Substitutions in a nanobody designed against a fungal acylphosphatase

The surface covered by the binder on the target, an acylphosphatase from Dothideomycetes, centred on a helix with acidic residues toward one end and two histidines and a lysine toward the other. It extended to an adjoining loop and strand.

Target sequence: MTSKRISYTVKGEVQGVSFRYYTCKEARKVGVTGFVTNASDGTVQGEAQGDENAIEDFLHYLHKGPSAASVTGVEQSDMATKADENGFSQK

Starting nanobody (VHH, 117 residues): QVQLVESGGGLVQAGGSLRLSCAASGIDISDFLMAWYRQDPGKQRALVARIRRGGRIHYDDSVKGRFTISRDNAKNTVHLQMNSLKPEDTAVYYCNALDSKLNLFYWGQGTQVTVSS

Here is the predicted structure of the unmutated complex.
Amino acid sequence: MTSKRISYTVKGEVQGVSFRYYTCKEARKVGVTGFVTNASDGTVQGEAQGDENAIEDFLHYLHKGPSAASVTGVEQSDMATKADENGFSQK
Amino acid sequence: QVQLVESGGGLVQAGGSLRLSCAASGIDISDFLMAWYRQDPGKQRALVARIRRGGRIHYDDSVKGRFTISRDNAKNTVHLQMNSLKPEDTAVYYCNALDSKLNLFYWGQGTQVTVSS
């Protein structure tokens, strides 16, 4: 399986609901590296890298979010992979 | 209009088995990632299993080896075979569908599974 990297934007009522914490937990569980952050426009954004199955599992989680969140959509775009990235962080 | 309708829930003794079904209408599940979630009273919905379009499967660790997810694209159904049931498996079980490219995300209404000790 070839690694891929995506940028993502999670829309909805998604800030102030521990979205970043649970996203990091899920990323590590499914095997993606990257980061998650709160954006000034109220969305949750970041990048994720892993094999195609891991990315699909990660996106599946983002569409659900933690129970306190109300996700209305997840935008994604392919991007260039990064070498030597370890872990998944909050930024 | 899209519907996911779960069936096959009920009351069963610990150690027993149940087979859940999810009948989809308004979508062709061959284009979708399909999943089962479950929800205990007062808790968040938790992933049980995923089956991807290509047939690749993921199980939550708590059910691995006991539950089997499958899809029948010709009948537009997804199943969850639940063996060696424990009281901790008591929950409402929900069918879920995702097409991440089209940003389509659907839930069923749920079916109750109750496992008595």

Numbering is sequential along each chain and follows no antibody scheme. All structures and outcomes are predictions from modelling, and none was checked by experiment.

In the starting design, binder Arg50 and Arg52 of CDR2 formed salt bridges with target Asp57. Binder Leu33, Tyr37, Asn96 and Leu98 surrounded target His60, while Phe105 of CDR3 lay against target His63 and Lys64. This design served as the first lead, and each variant was built on and compared with the current lead.

The CDR3 substitutions L98F, S100A and N103S were together predicted to be beneficial. The larger Phe98 kept the contacts with target His60 and His63 and also reached Leu59. Position 100 exchanged its Leu59 contact for a backbone hydrogen bond to target Gln76. Ser103 retained the hydrogen bond to the target Val74 backbone and added one to His63, and binder Phe105 now also touched His60. Fuller coverage of the helix may explain the gain, and the variant became the current lead.

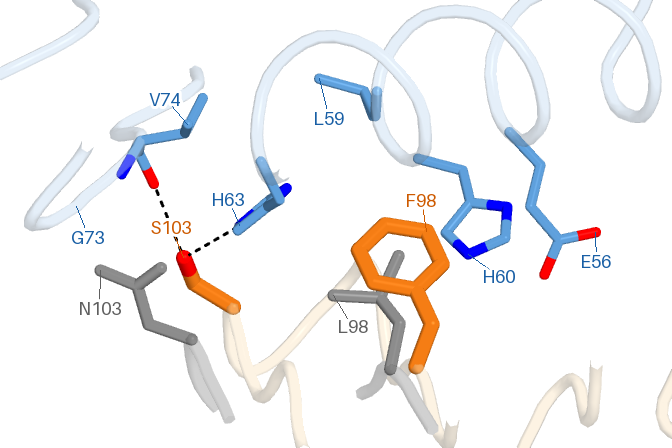
L98F and N103S near target Leu59, His60, His63 and Val74, with old side chains gray, new ones orange and target residues blue. Throughout, dashed lines are the polar contacts of just the one model drawn; the text goes by what most predictions agree on, which may be fewer bonds.

With D28L in CDR1 and D99N in CDR3, the modelled interface improved greatly. Neither position made a lasting target contact before or after, so contacts did not explain the result. Both substitutions removed a negative charge, which might suit the acidic part of the helix or alter the binder's loops. Both were carried forward.

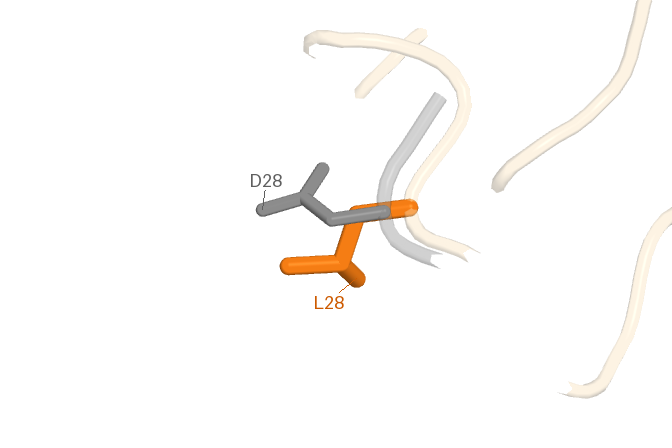
D28L, with no target residue close enough to be drawn.

L33G with S103N was strongly disfavored by the calculation, and no reliable binding pose emerged. In the current lead, Leu33 of CDR1 rested against target Glu56, and Ser103 hydrogen-bonded to target His63 and Val74. Since the starting design had accommodated Asn103, the missing leucine side chain was the likelier cause, although it was not tested alone.

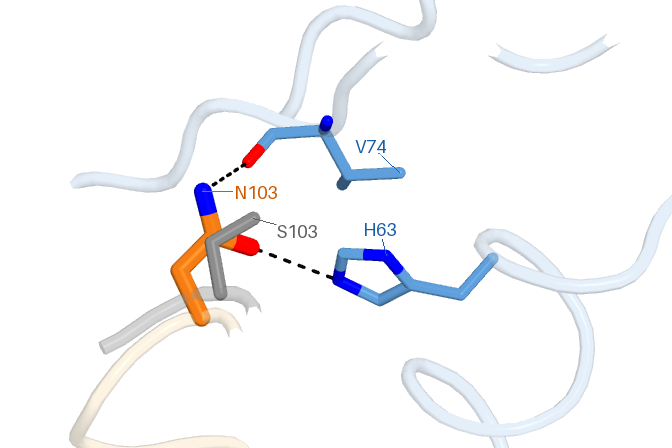
S103N beside target His63 and Val74.

L33K and F105W were predicted to be very harmful, leaving the binder's placement uncertain. Lysine replaced a nonpolar contact with target Glu56, and tryptophan enlarged the ring that had fitted against target His60, His63 and Lys64. Either could have disturbed the packing, despite the possible attraction between lysine and glutamate.

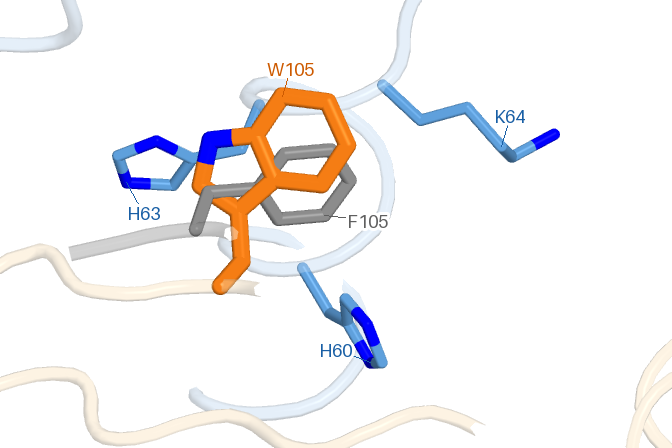
F105W with target His60, His63 and Lys64.

The calculation also heavily disfavored R52L with S103R, for which it found no dependable complex. Leucine could not reproduce the salt bridges from binder Arg52 to target Glu56 and Asp57. Arginine at 103 put a long, charged chain where a small serine had met target His63 and Val74, and crowding there may have contributed.

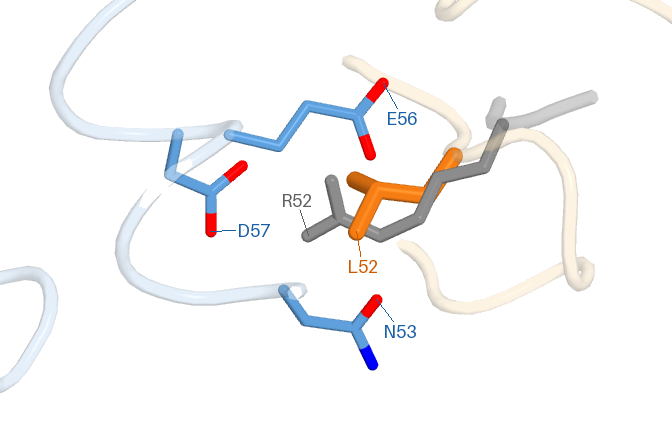
R52L next to target Asn53, Glu56 and Asp57.

The modelled interface deteriorated with A35H and A100R, although the variant gained contacts. His35 of CDR1 hydrogen-bonded to target His60, which alanine had only grazed. Arg100 added a salt bridge to target Glu52, packing against Leu59 and further hydrogen bonding to Gln76. However, binder Arg50 lost both its hydrogen bond and its packing with His60. The histidine may have disturbed the arrangement around that residue, but the contacts gave no clear explanation.

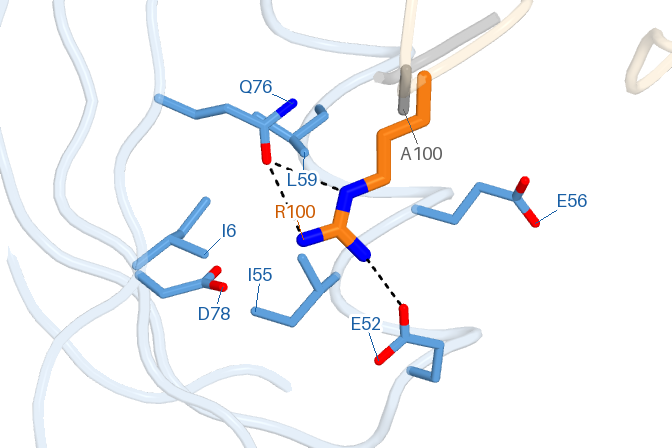
A100R among target residues including Glu52, Leu59 and Gln76.

R50K combined with the reversion F98L was predicted to be deleterious. Lys50 preserved the salt bridge to target Asp57 and the hydrogen bond to His60, but lacked arginine's packing against that histidine. Leu98 no longer reached target Leu59, which binder Ala100 now touched. The flat groups of arginine and phenylalanine probably covered the helix better, and the current lead was retained.

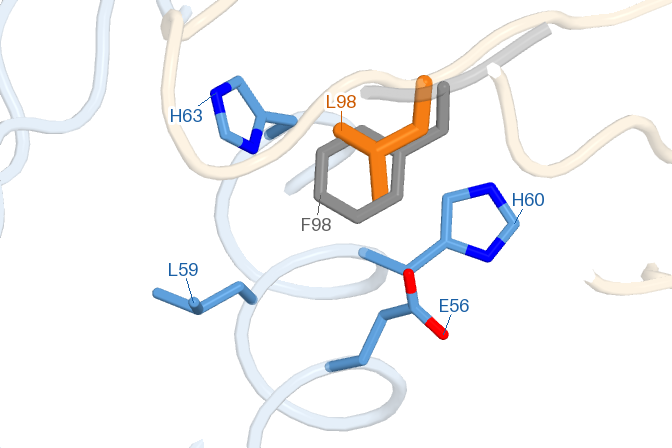
F98L against target Glu56, Leu59, His60 and His63.

A variant carrying R52I and F98Y was strongly disfavored by the calculation and could not be placed with confidence. Isoleucine removed the positive charge that had paired with target Glu56 and Asp57. Tyrosine kept the ring at 98 but added a hydroxyl, which may have been costly to bury near target Leu59 and the histidines.

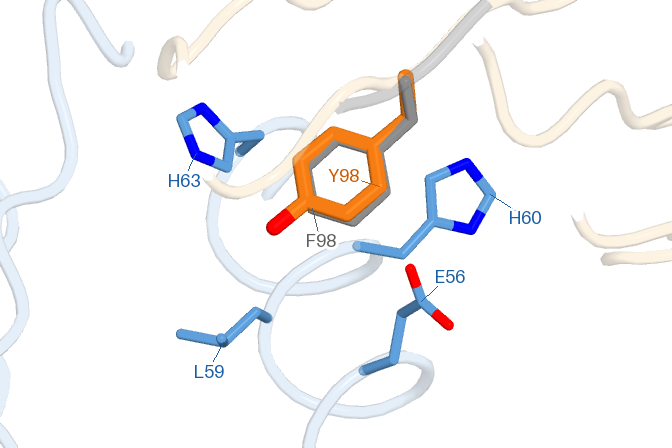
F98Y with target Glu56, Leu59, His60 and His63.

F98D, S103V and F105D together were predicted to be highly deleterious, and no credible pose was obtained. Both phenylalanines that had covered target His60 and His63 became short carboxylates, and valine lacked the hydrogen-bonding hydroxyl of Ser103. Lost aromatic packing and the cost of burying charge were plausible causes.

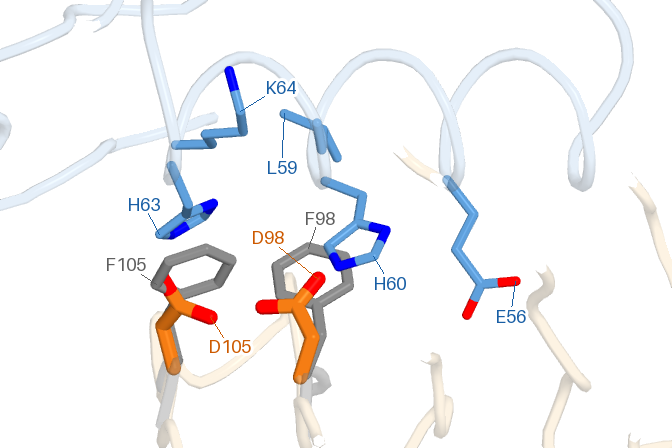
F98D and F105D, laid onto the earlier design's pose, near target Leu59, His60, His63 and Lys64.

Pairing R52I with N96H was predicted to be very harmful and left the complex poorly defined. Besides removing the Arg52 salt bridges, it put a bulkier ring in place of the CDR3 asparagine that had hydrogen-bonded to target His60. The repeated poor outcome with a nonpolar residue at 52 suggested a need for arginine, though another substitution was present each time.

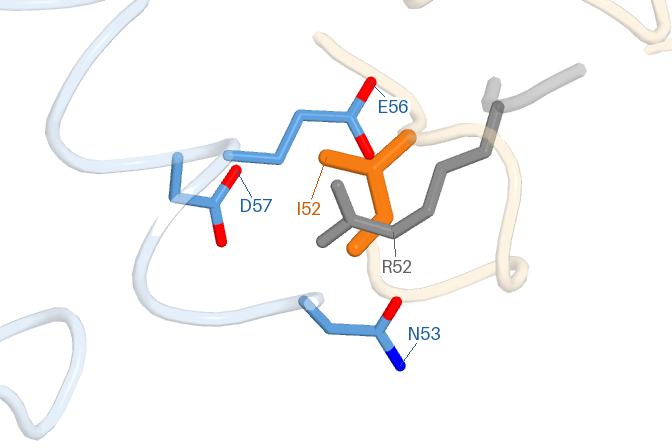
R52I facing target Asn53, Glu56 and Asp57.

The calculation strongly disfavored A35V, F98L and S103Y, which gave no trustworthy binding geometry. Valine added bulk close to target His60, leucine removed the ring that had reached Leu59, and tyrosine replaced the small serine beside His63 and Val74. Leu98 had allowed a defined pose in earlier designs, so the enlarged side chains probably contributed.

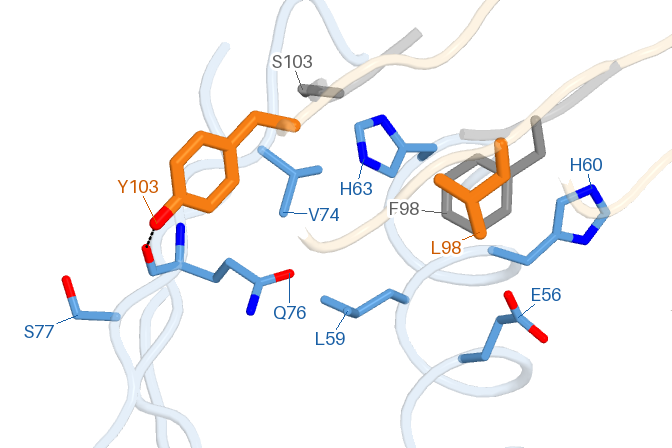
F98L and S103Y near target Leu59, His60, His63, Val74 and Gln76.

G54S and R56E, both in CDR2, were predicted to be helpful. Binder Arg56 had only brushed target Asn53, and neither new residue made a persistent contact. Elsewhere, Phe98 gained contact with target Glu56, while Arg50 lost its interactions with target His60 and Ser103 its hydrogen bond to His63. These shifts did not readily explain the gain, which may have arisen within the loop. The variant became the current lead.

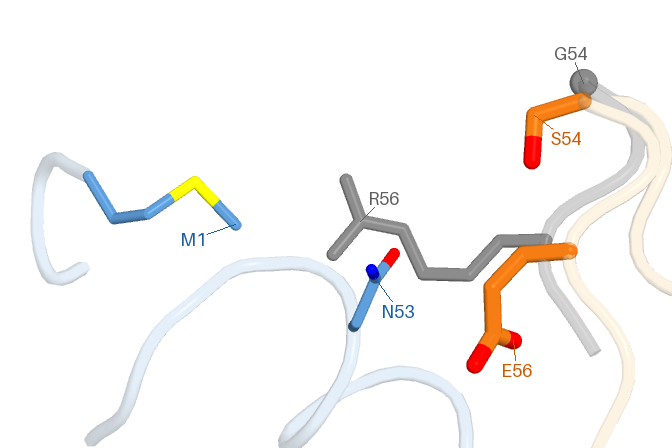
G54S and R56E with target Met1 and Asn53.

With R52H, S103Y and F105Y, the modelled interface deteriorated sharply. His52 hydrogen-bonded to target Asn53, Glu56 and Asp57 but formed no salt bridges. Tyr103 lay against target Val74 and Glu75 without the hydrogen bond to the backbone, and Tyr105 lost contact with target Lys64. Binder Leu33 and Arg50 regained contacts with His60, which apparently did not compensate. The result was consistent with charge at 52 mattering more than hydrogen bonding alone.

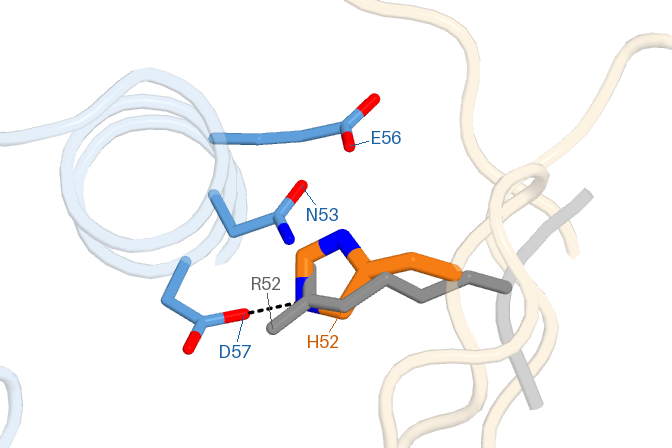
R52H alongside target Asn53, Glu56 and Asp57.

F98L with F105E was predicted to be severely deleterious, with no convincing placement on the target. In the current lead, these two rings together spanned target Glu56, Leu59, His60, His63 and Lys64. Glutamate might have paired with Lys64, but the outcome suggested that this patch needed a broad packing surface more than a countercharge.

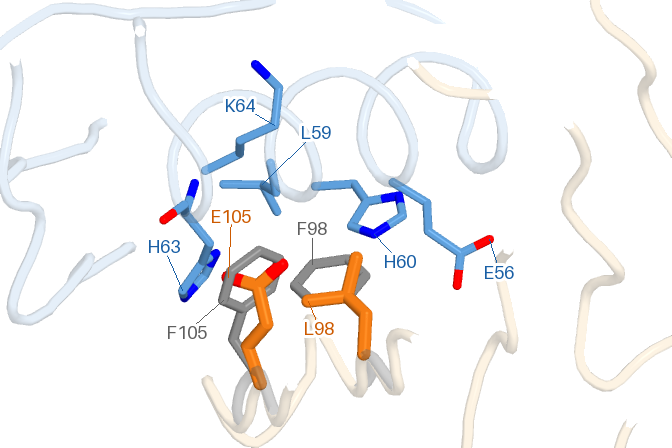
F98L and F105E with target Glu56, Leu59, His60, His63 and Lys64.

G55D in CDR2 and L102E in CDR3 were predicted to be neutral. Neither position engaged the target steadily before or after, which probably explained why the added negative charges were tolerated. The substitutions were not carried forward.

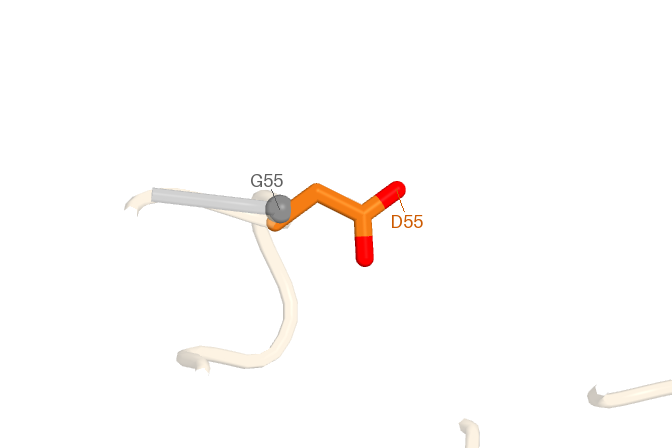
G55D, with no target residue near enough to be shown.

A35G, F98L and S103P were disfavored by the calculation. Gly35 lost alanine's marginal contact with target His60, and Leu98 reached neither Glu56 nor Leu59. Pro103 touched target His63 but could not donate a hydrogen bond to the Val74 backbone. Binder Tyr37 also lost contact with target Lys64, and binder Lys101 approached the like-charged target Lys4. Any of these changes could have contributed, and the current lead stood.

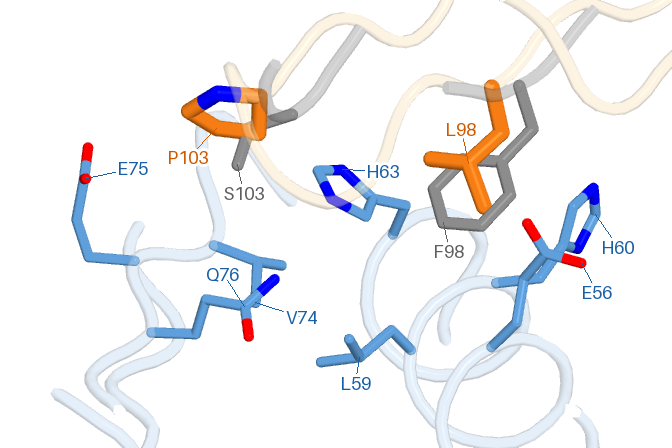
F98L and S103P near target Glu56, Leu59, His60, His63 and Val74.

The best design overall carried D28L, G54S, R56E, L98F, D99N, S100A and N103S. The calculation strongly favored it over the starting design, and its interface was predicted with confidence.

Final sequence: QVQLVESGGGLVQAGGSLRLSCAASGILISDFLMAWYRQDPGKQRALVARIRRSGEIHYDDSVKGRFTISRDNAKNTVHLQMNSLKPEDTAVYYCNAFNAKLSLFYWGQGTQVTVSS

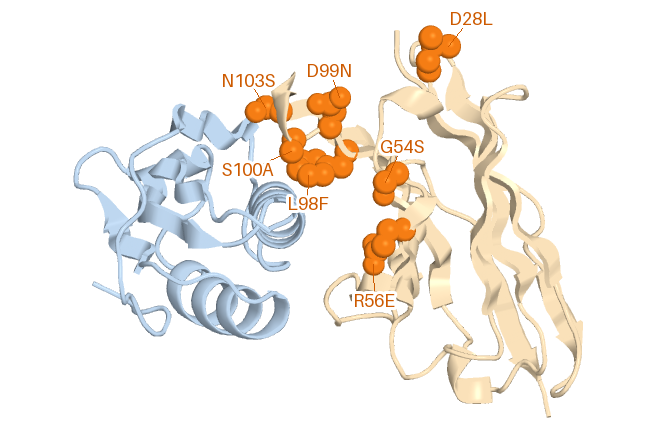
The whole final complex, with the target pale blue, the binder pale orange and side chains that differ from the start as orange spheres.

Because substitutions were always made in groups, preferences at single positions remain inferences. The predictions favored phenylalanines at binder positions 98 and 105 to cover the target helix from Glu56 to Lys64, with Tyr37 and Asn96 hydrogen-bonding to target His60. At the acidic end, they favored binder Arg50 against target Asp57, Arg52 against both Glu56 and Asp57, and Leu33 resting on Glu56. Small residues suited the strand, where binder Ala100 made a backbone hydrogen bond to target Gln76 and Ser103 bonded to the Val74 backbone. Loop positions outside the contact surface also offered gains. The predictions argued against acidic replacements for the phenylalanines, uncharged residues at 52, and bulky side chains at 35 or 103, even when these added contacts.